Client: The target is an N-acetyltransferase domain-containing protein, or possibly one domain of it: MPESVIRPARPNEYDAIARLWMESWCSTGLETPSDKLLELLQERVPREVAGGWSLYVADDDGRLAAMLAINLPRLYLDQLMIAPAYQGRSLGRRLLAFTHELLPDEVWLRCAEGNEKAWRWYEREGFVLEKKEADPLHGRIMKYYRWKRESHDTR

The starting minibinder is: GAFFSNDPFSPEFIASLLSDALGGRRRLSDDVIEILVDLYKRSRKNLDKLSPTLRRLMAEFVDRVSR

Predicted structure:
Amino acid sequence: MPESVIRPARPNEYDAIARLWMESWCSTGLETPSDKLLELLQERVPREVAGGWSLYVADDDGRLAAMLAINLPRLYLDQLMIAPAYQGRSLGRRLLAFTHELLPDEVWLRCAEGNEKAWRWYEREGFVLEKKEADPLHGRIMKYYRWKRESHDTR
Amino acid sequence: GAFFSNDPFSPEFIASLLSDALGGRRRLSDDVIEILVDLYKRSRKNLDKLSPTLRRLMAEFVDRVSR
Repeated sequence: MPESVIRPARPNEYDAIARLWMESWCSTGLETPSDKLLELLQERVPREVAGGWSLYVADDDGRLAAMLAINLPRLYLDQLMIAPAYQGRSLGRRLLAFTHELLPDEVWLRCAEGNEKAWRWYEREGFVLEKKEADPLHGRIMKYYRWKRESHDTR
Repeated sequence: GAFFSNDPFSPEFIASLLSDALGGRRRLSDDVIEILVDLYKRSRKNLDKLSPTLRRLMAEFVDRVSR
């Protein structure tokens, strides 16, 4: 297959990105897809971009294969979602490599404890669990992970 | 499905949405209102862990829509 292109999202894509986000999140079994959830995510995407998200897509010849949302000042990987038809370790690794180009020294993320496939993958990719705690807003147990590039000896 | 996701309910997003709704800058559908009311109920045991701003906005919003 021709490789998708990782590029900045365009504002006219935000509604499609929200749908990709809902479908990918709901495929975990942690949430049921609904028009309610879609509407909430459609509100969230533009607000998060205005609030500091650097938002990217993986574009496969006009089809959105993935979304990647990073808060660069916070060193925070907020969302990495791959559409079901595009799931495979090569696109996820490409998105993570792209993230490391933007955040070469350190990046952290949160992952729902129930999303076992995801946090096992992050561990295989070098992320280290720092803590688990219930989110005070929604109550779900979240695992907090950090990746750090190996340090040189200080001299 | 995605393997690499956060939850859709970030505190900053929720505060922004509530602020706009209470300020008249955004009209929310009944469906979104239902989600936000449910979120408030789920957060009640942990209100002291939310920011003072978010806690105030959630309480004011639920009071308004319960009338």

Consultant: Every structure and outcome here is a computer prediction, with nothing measured in a lab.

Client: Is L17G likely to make the binder stickier?

Consultant: No, likely far less sticky. Leu17, in the binder's first helix, rests against target Glu43, while the glycine variant has no reliable docking arrangement. Glycine removes that side chain and may also loosen the helix.

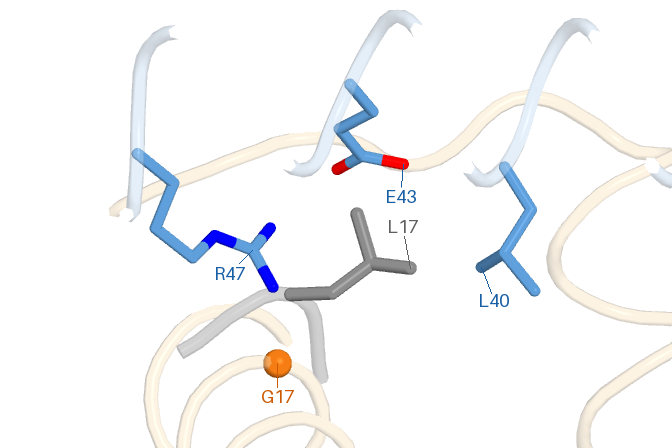
L17G near target Leu40, Glu43 and Arg47, with the old side chain gray, the new one orange and target residues blue. Throughout, dashed lines are the polar contacts of just the one model drawn; the text counts only contacts that most of the models share.

Client: Is K49Y an upgrade over the parent, our best design so far?

Consultant: No, a predicted downgrade. Either side chain in this binder loop touches target Pro136, so the ring finds no new partner. The binder's first two residues shift their contacts, but the cause of the loss is unclear.

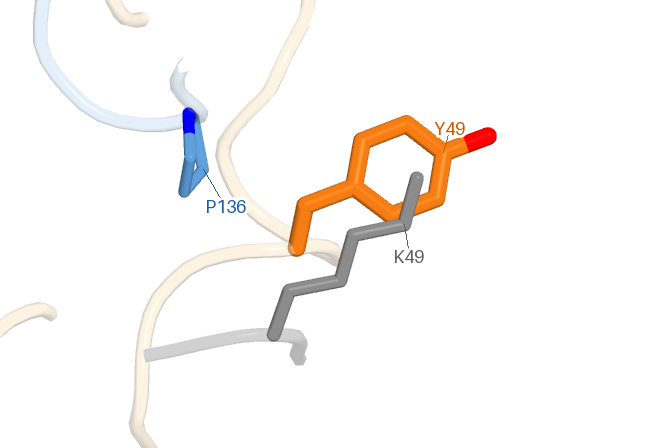
K49Y beside target Pro136.

Client: Is L50I a gain or a loss for binding?

Consultant: A wash, by prediction. Both hydrophobic side chains cover target Pro136 and Leu137, so this loop position seems to accept either shape.

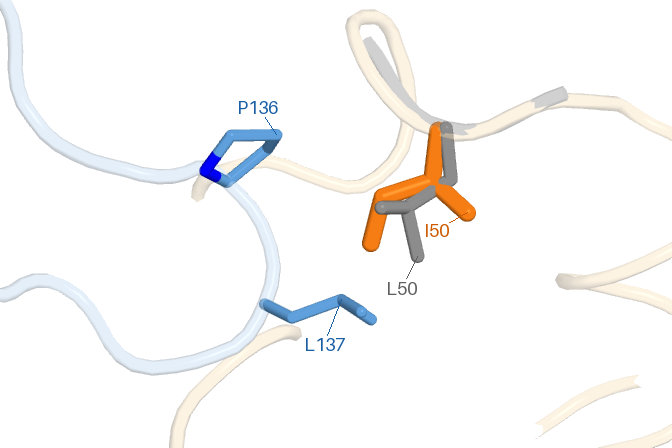
L50I with target Pro136 and Leu137.

Client: Would P8K/F9I make it stickier?

Consultant: No, likely less sticky. In the parent's opening loop, Pro8 lies against target Trp25 and Leu37, and Phe9 against target Leu40 and His138. The variant cannot be placed confidently. Losing proline's rigidity, adding charge or removing the aromatic ring could each be responsible.

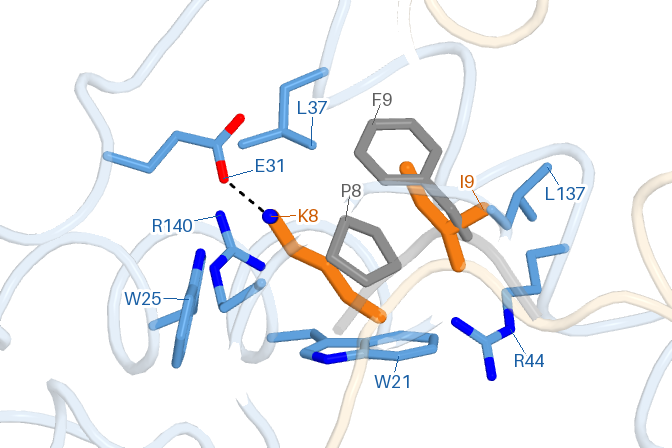
P8K/F9I among target Trp25, Glu31, Leu37, Arg44 and Leu137.

Client: Is A2R an upgrade?

Consultant: No, a predicted sideways move. Binder Ala2 touches target Ser24 and makes a backbone hydrogen bond to Ser27. Arginine instead meets target Gln87 and nears the similarly charged Lys117, apparently an even trade.

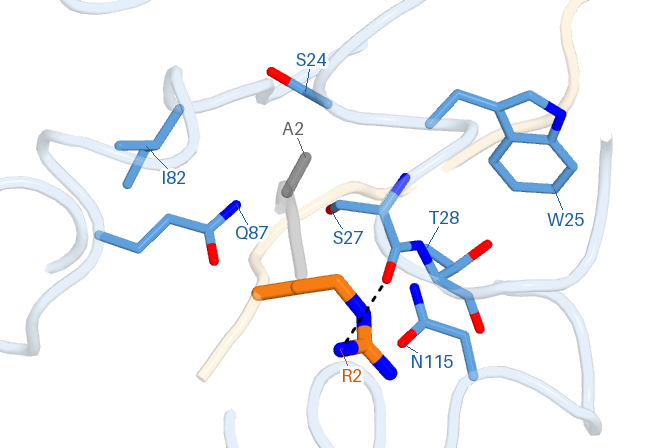
A2R near target Ser24, Ser27 and Gln87.

Client: And A2S, gain or loss?

Consultant: Seemingly neither, in the model. Serine only grazes the target, and binder Gly1 loses its hydrogen bond to target Gln87. This tip of the binder appears to contribute little.

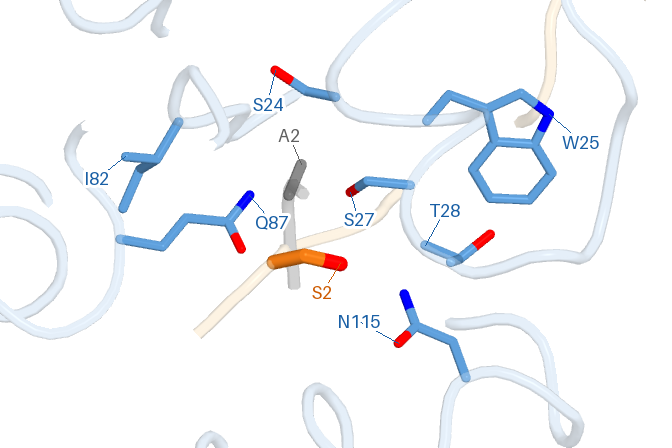
A2S near target Ser27, Gln87 and Asn115.

Client: Is F4Y likely to be stickier?

Consultant: No, likely unchanged. Binder Phe4 nestles among target Leu80, Ile82, Trp121 and Tyr122, with a backbone hydrogen bond to Leu80. Tyrosine sits against target Met81 and Ala118 instead, suggesting that a ring can settle here in more than one way.

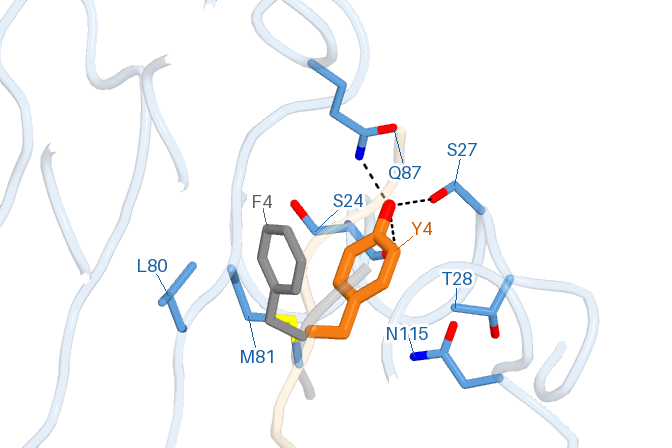
F4Y with target Ser24, Leu80 and Met81.

Client: Does D31N upgrade the parent?

Consultant: Yes, it's a predicted upgrade and becomes the parent. Asp31, in the binder's second helix, touches target Lys36 but sits near the negative Glu39. Asparagine keeps the lysine contact and hydrogen-bonds to Glu39, plausibly turning repulsion into attraction.

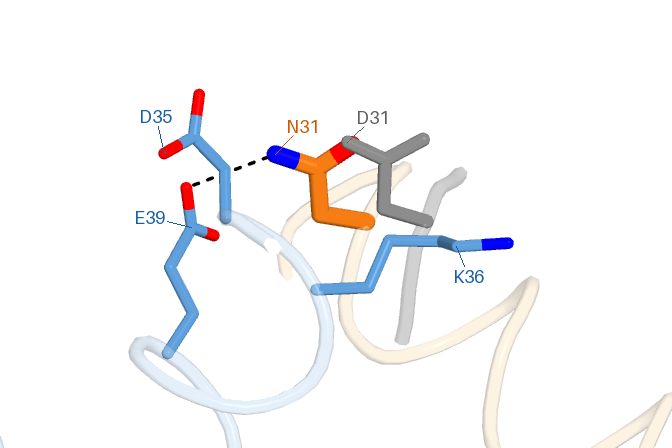
D31N with target Asp35, Lys36 and Glu39.

Client: Is F13L/K49Y a gain or a loss?

Consultant: A large predicted loss, with no dependable bound structure. Phe13, in the binder's first helix, spans target Leu40, Glu43, Arg44 and Arg47, which a smaller leucine may fail to cover. However, K49Y already hurt on its own, so the share due to F13L is uncertain.

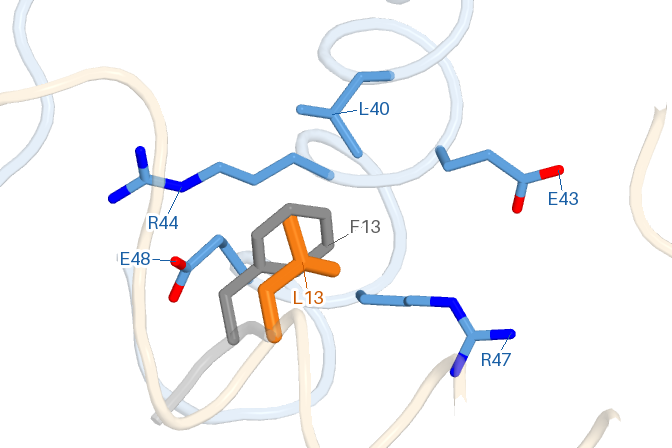
F13L with target Leu40, Glu43, Arg44 and Arg47.

Client: Would L28M make the binder stickier?

Consultant: No, likely less sticky. Leu28, in a binder loop, only brushes target Glu43, and methionine makes no lasting contact. Binder Met58 also leaves target Leu137, so the effect may run through the binder's own packing.

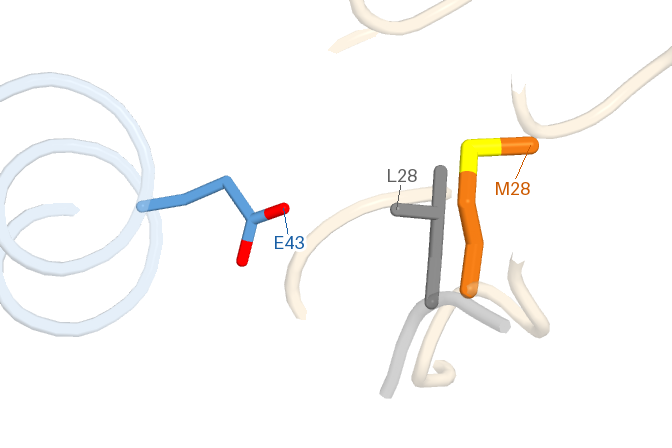
L28M near target Glu43.

Client: Is R26N/R42A an upgrade?

Consultant: No, a predicted downgrade. Arg26, in a binder loop, forms a salt bridge with target Glu43 that asparagine cannot keep. Ala42, in the second helix, hardly reaches the target. Removing both arginines relieves like-charge encounters with target Arg47 and Arg140, but apparently that does not compensate. Neither substitution can be blamed separately.

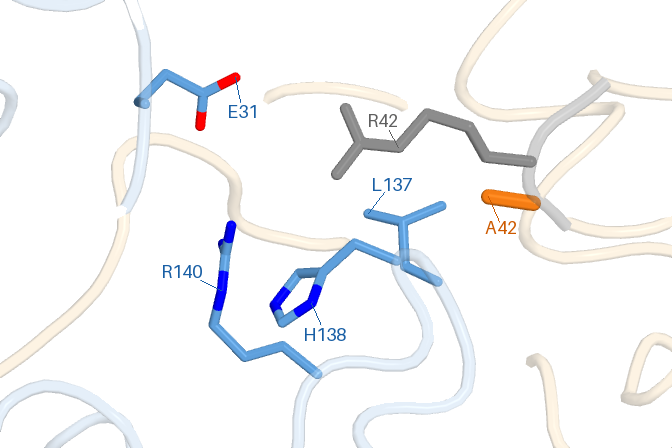
R42A near target Glu31, Leu137, His138 and Arg140.

Client: Gain or loss for L17N/R26W?

Consultant: Seemingly a heavy loss, and no convincing complex is predicted. Both binder positions face target Glu43: Leu17 supplies packing and Arg26 an opposite charge. A short polar residue and a bulky neutral one probably replace them poorly, though their effects are entangled.

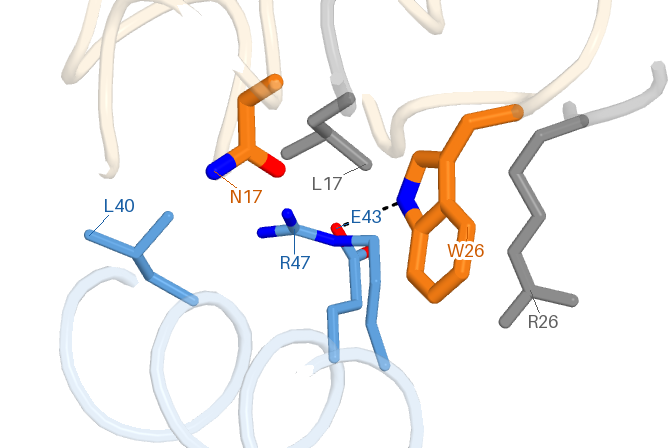
L17N/R26W with target Leu40, Glu43 and Arg47.

Client: Is D7G likely to make it stickier?

Consultant: Yes, likely stickier, and it is carried forward. Binder Asp7 touches target Trp25 and Met142, hydrogen-bonds to His138 and pairs with Arg140. Glycine gives these up, keeps a backbone hydrogen bond to target Gln79 and adds one to Arg44. Binder Phe4 and Pro8 gain contacts too, so a smaller, more flexible residue may let the whole loop seat better.

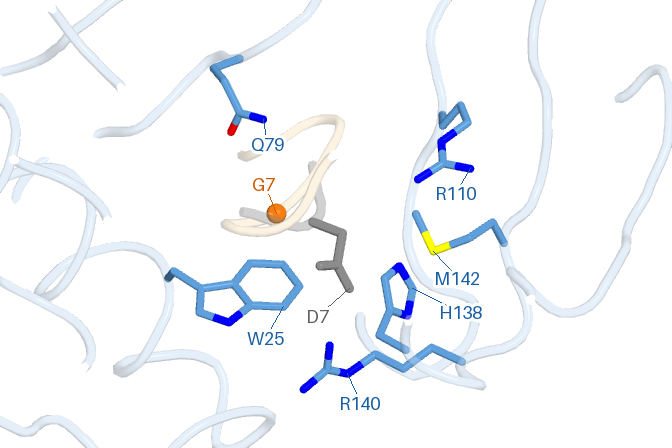
D7G among target Trp25, Gln79, His138, Arg140 and Met142.

Client: Is S29V/N31D an upgrade?

Consultant: No, a steep predicted downgrade. Binder Ser29 and Asn31 both hydrogen-bond to target Glu39, and both bonds disappear. Valine has no hydroxyl, and aspartate restores the charge that fared worse earlier. The separate cost of valine is unknown.

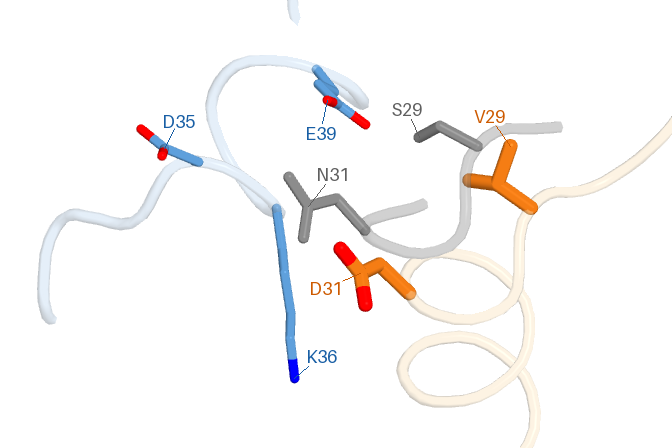
S29V/N31D with target Asp35, Lys36 and Glu39.

Client: Is N6I a gain or a loss?

Consultant: A major loss, by prediction. Binder Asn6 hydrogen-bonds to target Tyr76, Asp78 and Arg110, all on strands. Isoleucine lies against target Gln79, Arg110 and Met142, but its side chain cannot form such bonds. Its binder neighbours lose hydrogen bonds as well, suggesting that Asn6 anchors the loop.

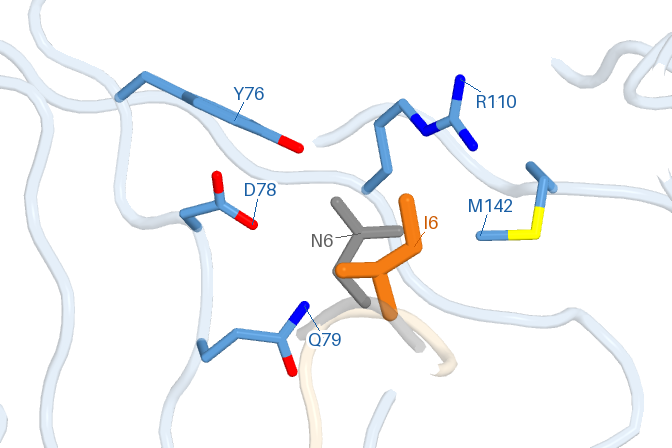
N6I among target Tyr76, Asp78, Gln79, Arg110 and Met142.

Client: Would R64Q make it stickier?

Consultant: No, likely unchanged. Neither residue at this position in the binder's third helix keeps in contact with the target.

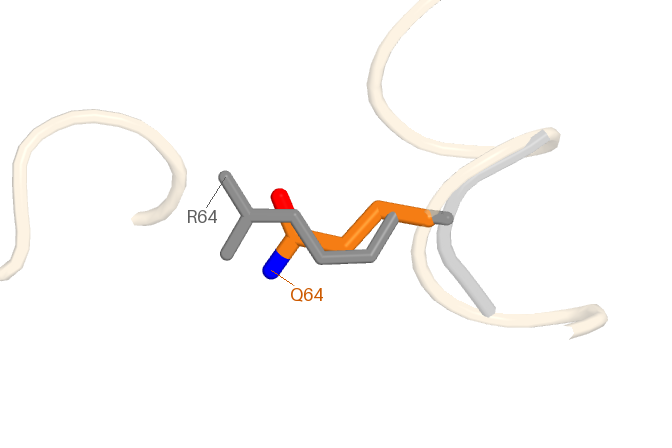
R64Q, with no target residue close enough to draw.

Client: Is L39V an upgrade?

Consultant: No, a large predicted downgrade. Leu39, in the binder's second helix, reaches target Leu137 and His138, while valine scarcely meets Leu137. Binder Ser5 and Asn6 also lose hydrogen bonds. Valine is probably too short, and it suits helices less well.

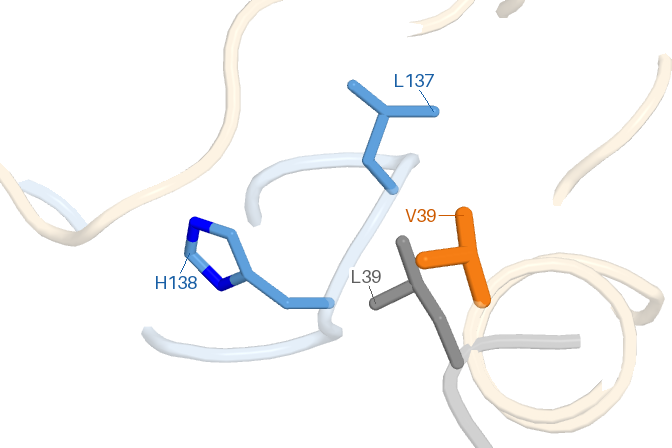
L39V with target Leu137 and His138.

Client: Gain or loss for S16D/D38E?

Consultant: Seemingly a gain in the model, making it the new parent. In the binder's first helix, Ser16's hydrogen bond to target Arg47 becomes a salt bridge from Asp16. Position 38, in the second helix, has no stable target contact either way. The charge pair is the plausible explanation, but no variant isolates it.

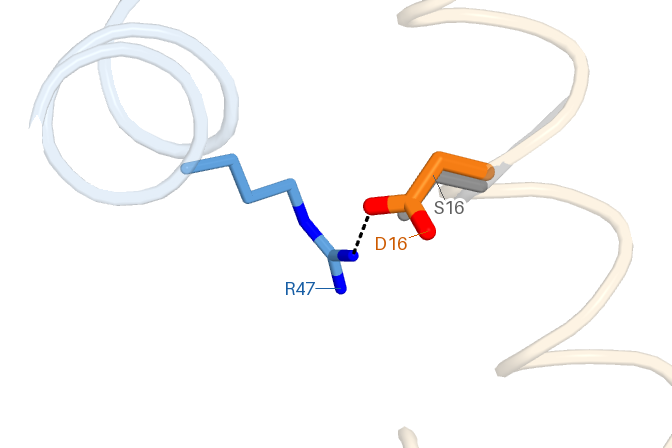
S16D beside target Arg47.

Client: Is N6Y likely to be stickier?

Consultant: No, likely much less sticky. Tyrosine keeps the backbone bond to target Arg110, touches Met142 and hydrogen-bonds to Asp135, but loses asparagine's bonds to target Tyr76 and Asp78. As with isoleucine, new contacts seem unable to replace that polar network.

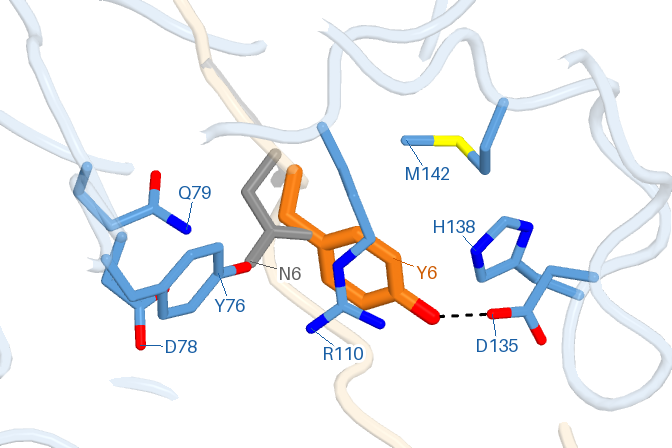
N6Y among target Tyr76, Asp78, Arg110, Asp135 and Met142.

Client: Which design comes out best overall?

Consultant: The one carrying D7G/S16D/D31N/D38E, predicted to bind far better than the start, with a confidently modelled interface: GAFFSNGPFSPEFIADLLSDALGGRRRLSDNVIEILVELYKRSRKNLDKLSPTLRRLMAEFVDRVSR

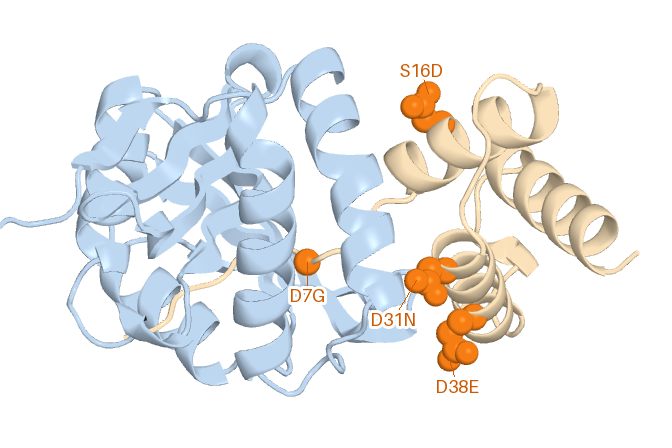
The final complex, with the target pale blue, the binder pale orange and side chains that differ from the start as orange spheres.

Client: What does this target want from a binder?

Consultant: The predictions favor an opening loop with asparagine at binder position 6, bonded to target Tyr76, Asp78 and Arg110, followed by glycine at 7. Binder Pro8 and Phe9 are best kept as a pair, covering target Trp25, Leu37 and Leu40.

Along the target helix bearing Glu39, Glu43 and Arg47, they favor hydrophobic bulk at binder positions 13 and 17, neutral hydrogen-bond donors at 29 and 31 for Glu39, arginine at 26 for Glu43, and an acid at 16 for Arg47. The evidence for 13, 16, 26 and 29 comes only from paired substitutions. Against target Pro136 and Leu137, they favor a full-length leucine at binder position 39 and either leucine or isoleucine at 50.

Binder positions 2 and 64 look tolerant, and 4 accepts phenylalanine or tyrosine. The predictions argue against negative charge facing target Glu39, hydrophobic or bulky replacements for binder Asn6, shortening binder Leu17 or Leu39, and methionine at 28 or tyrosine at 49.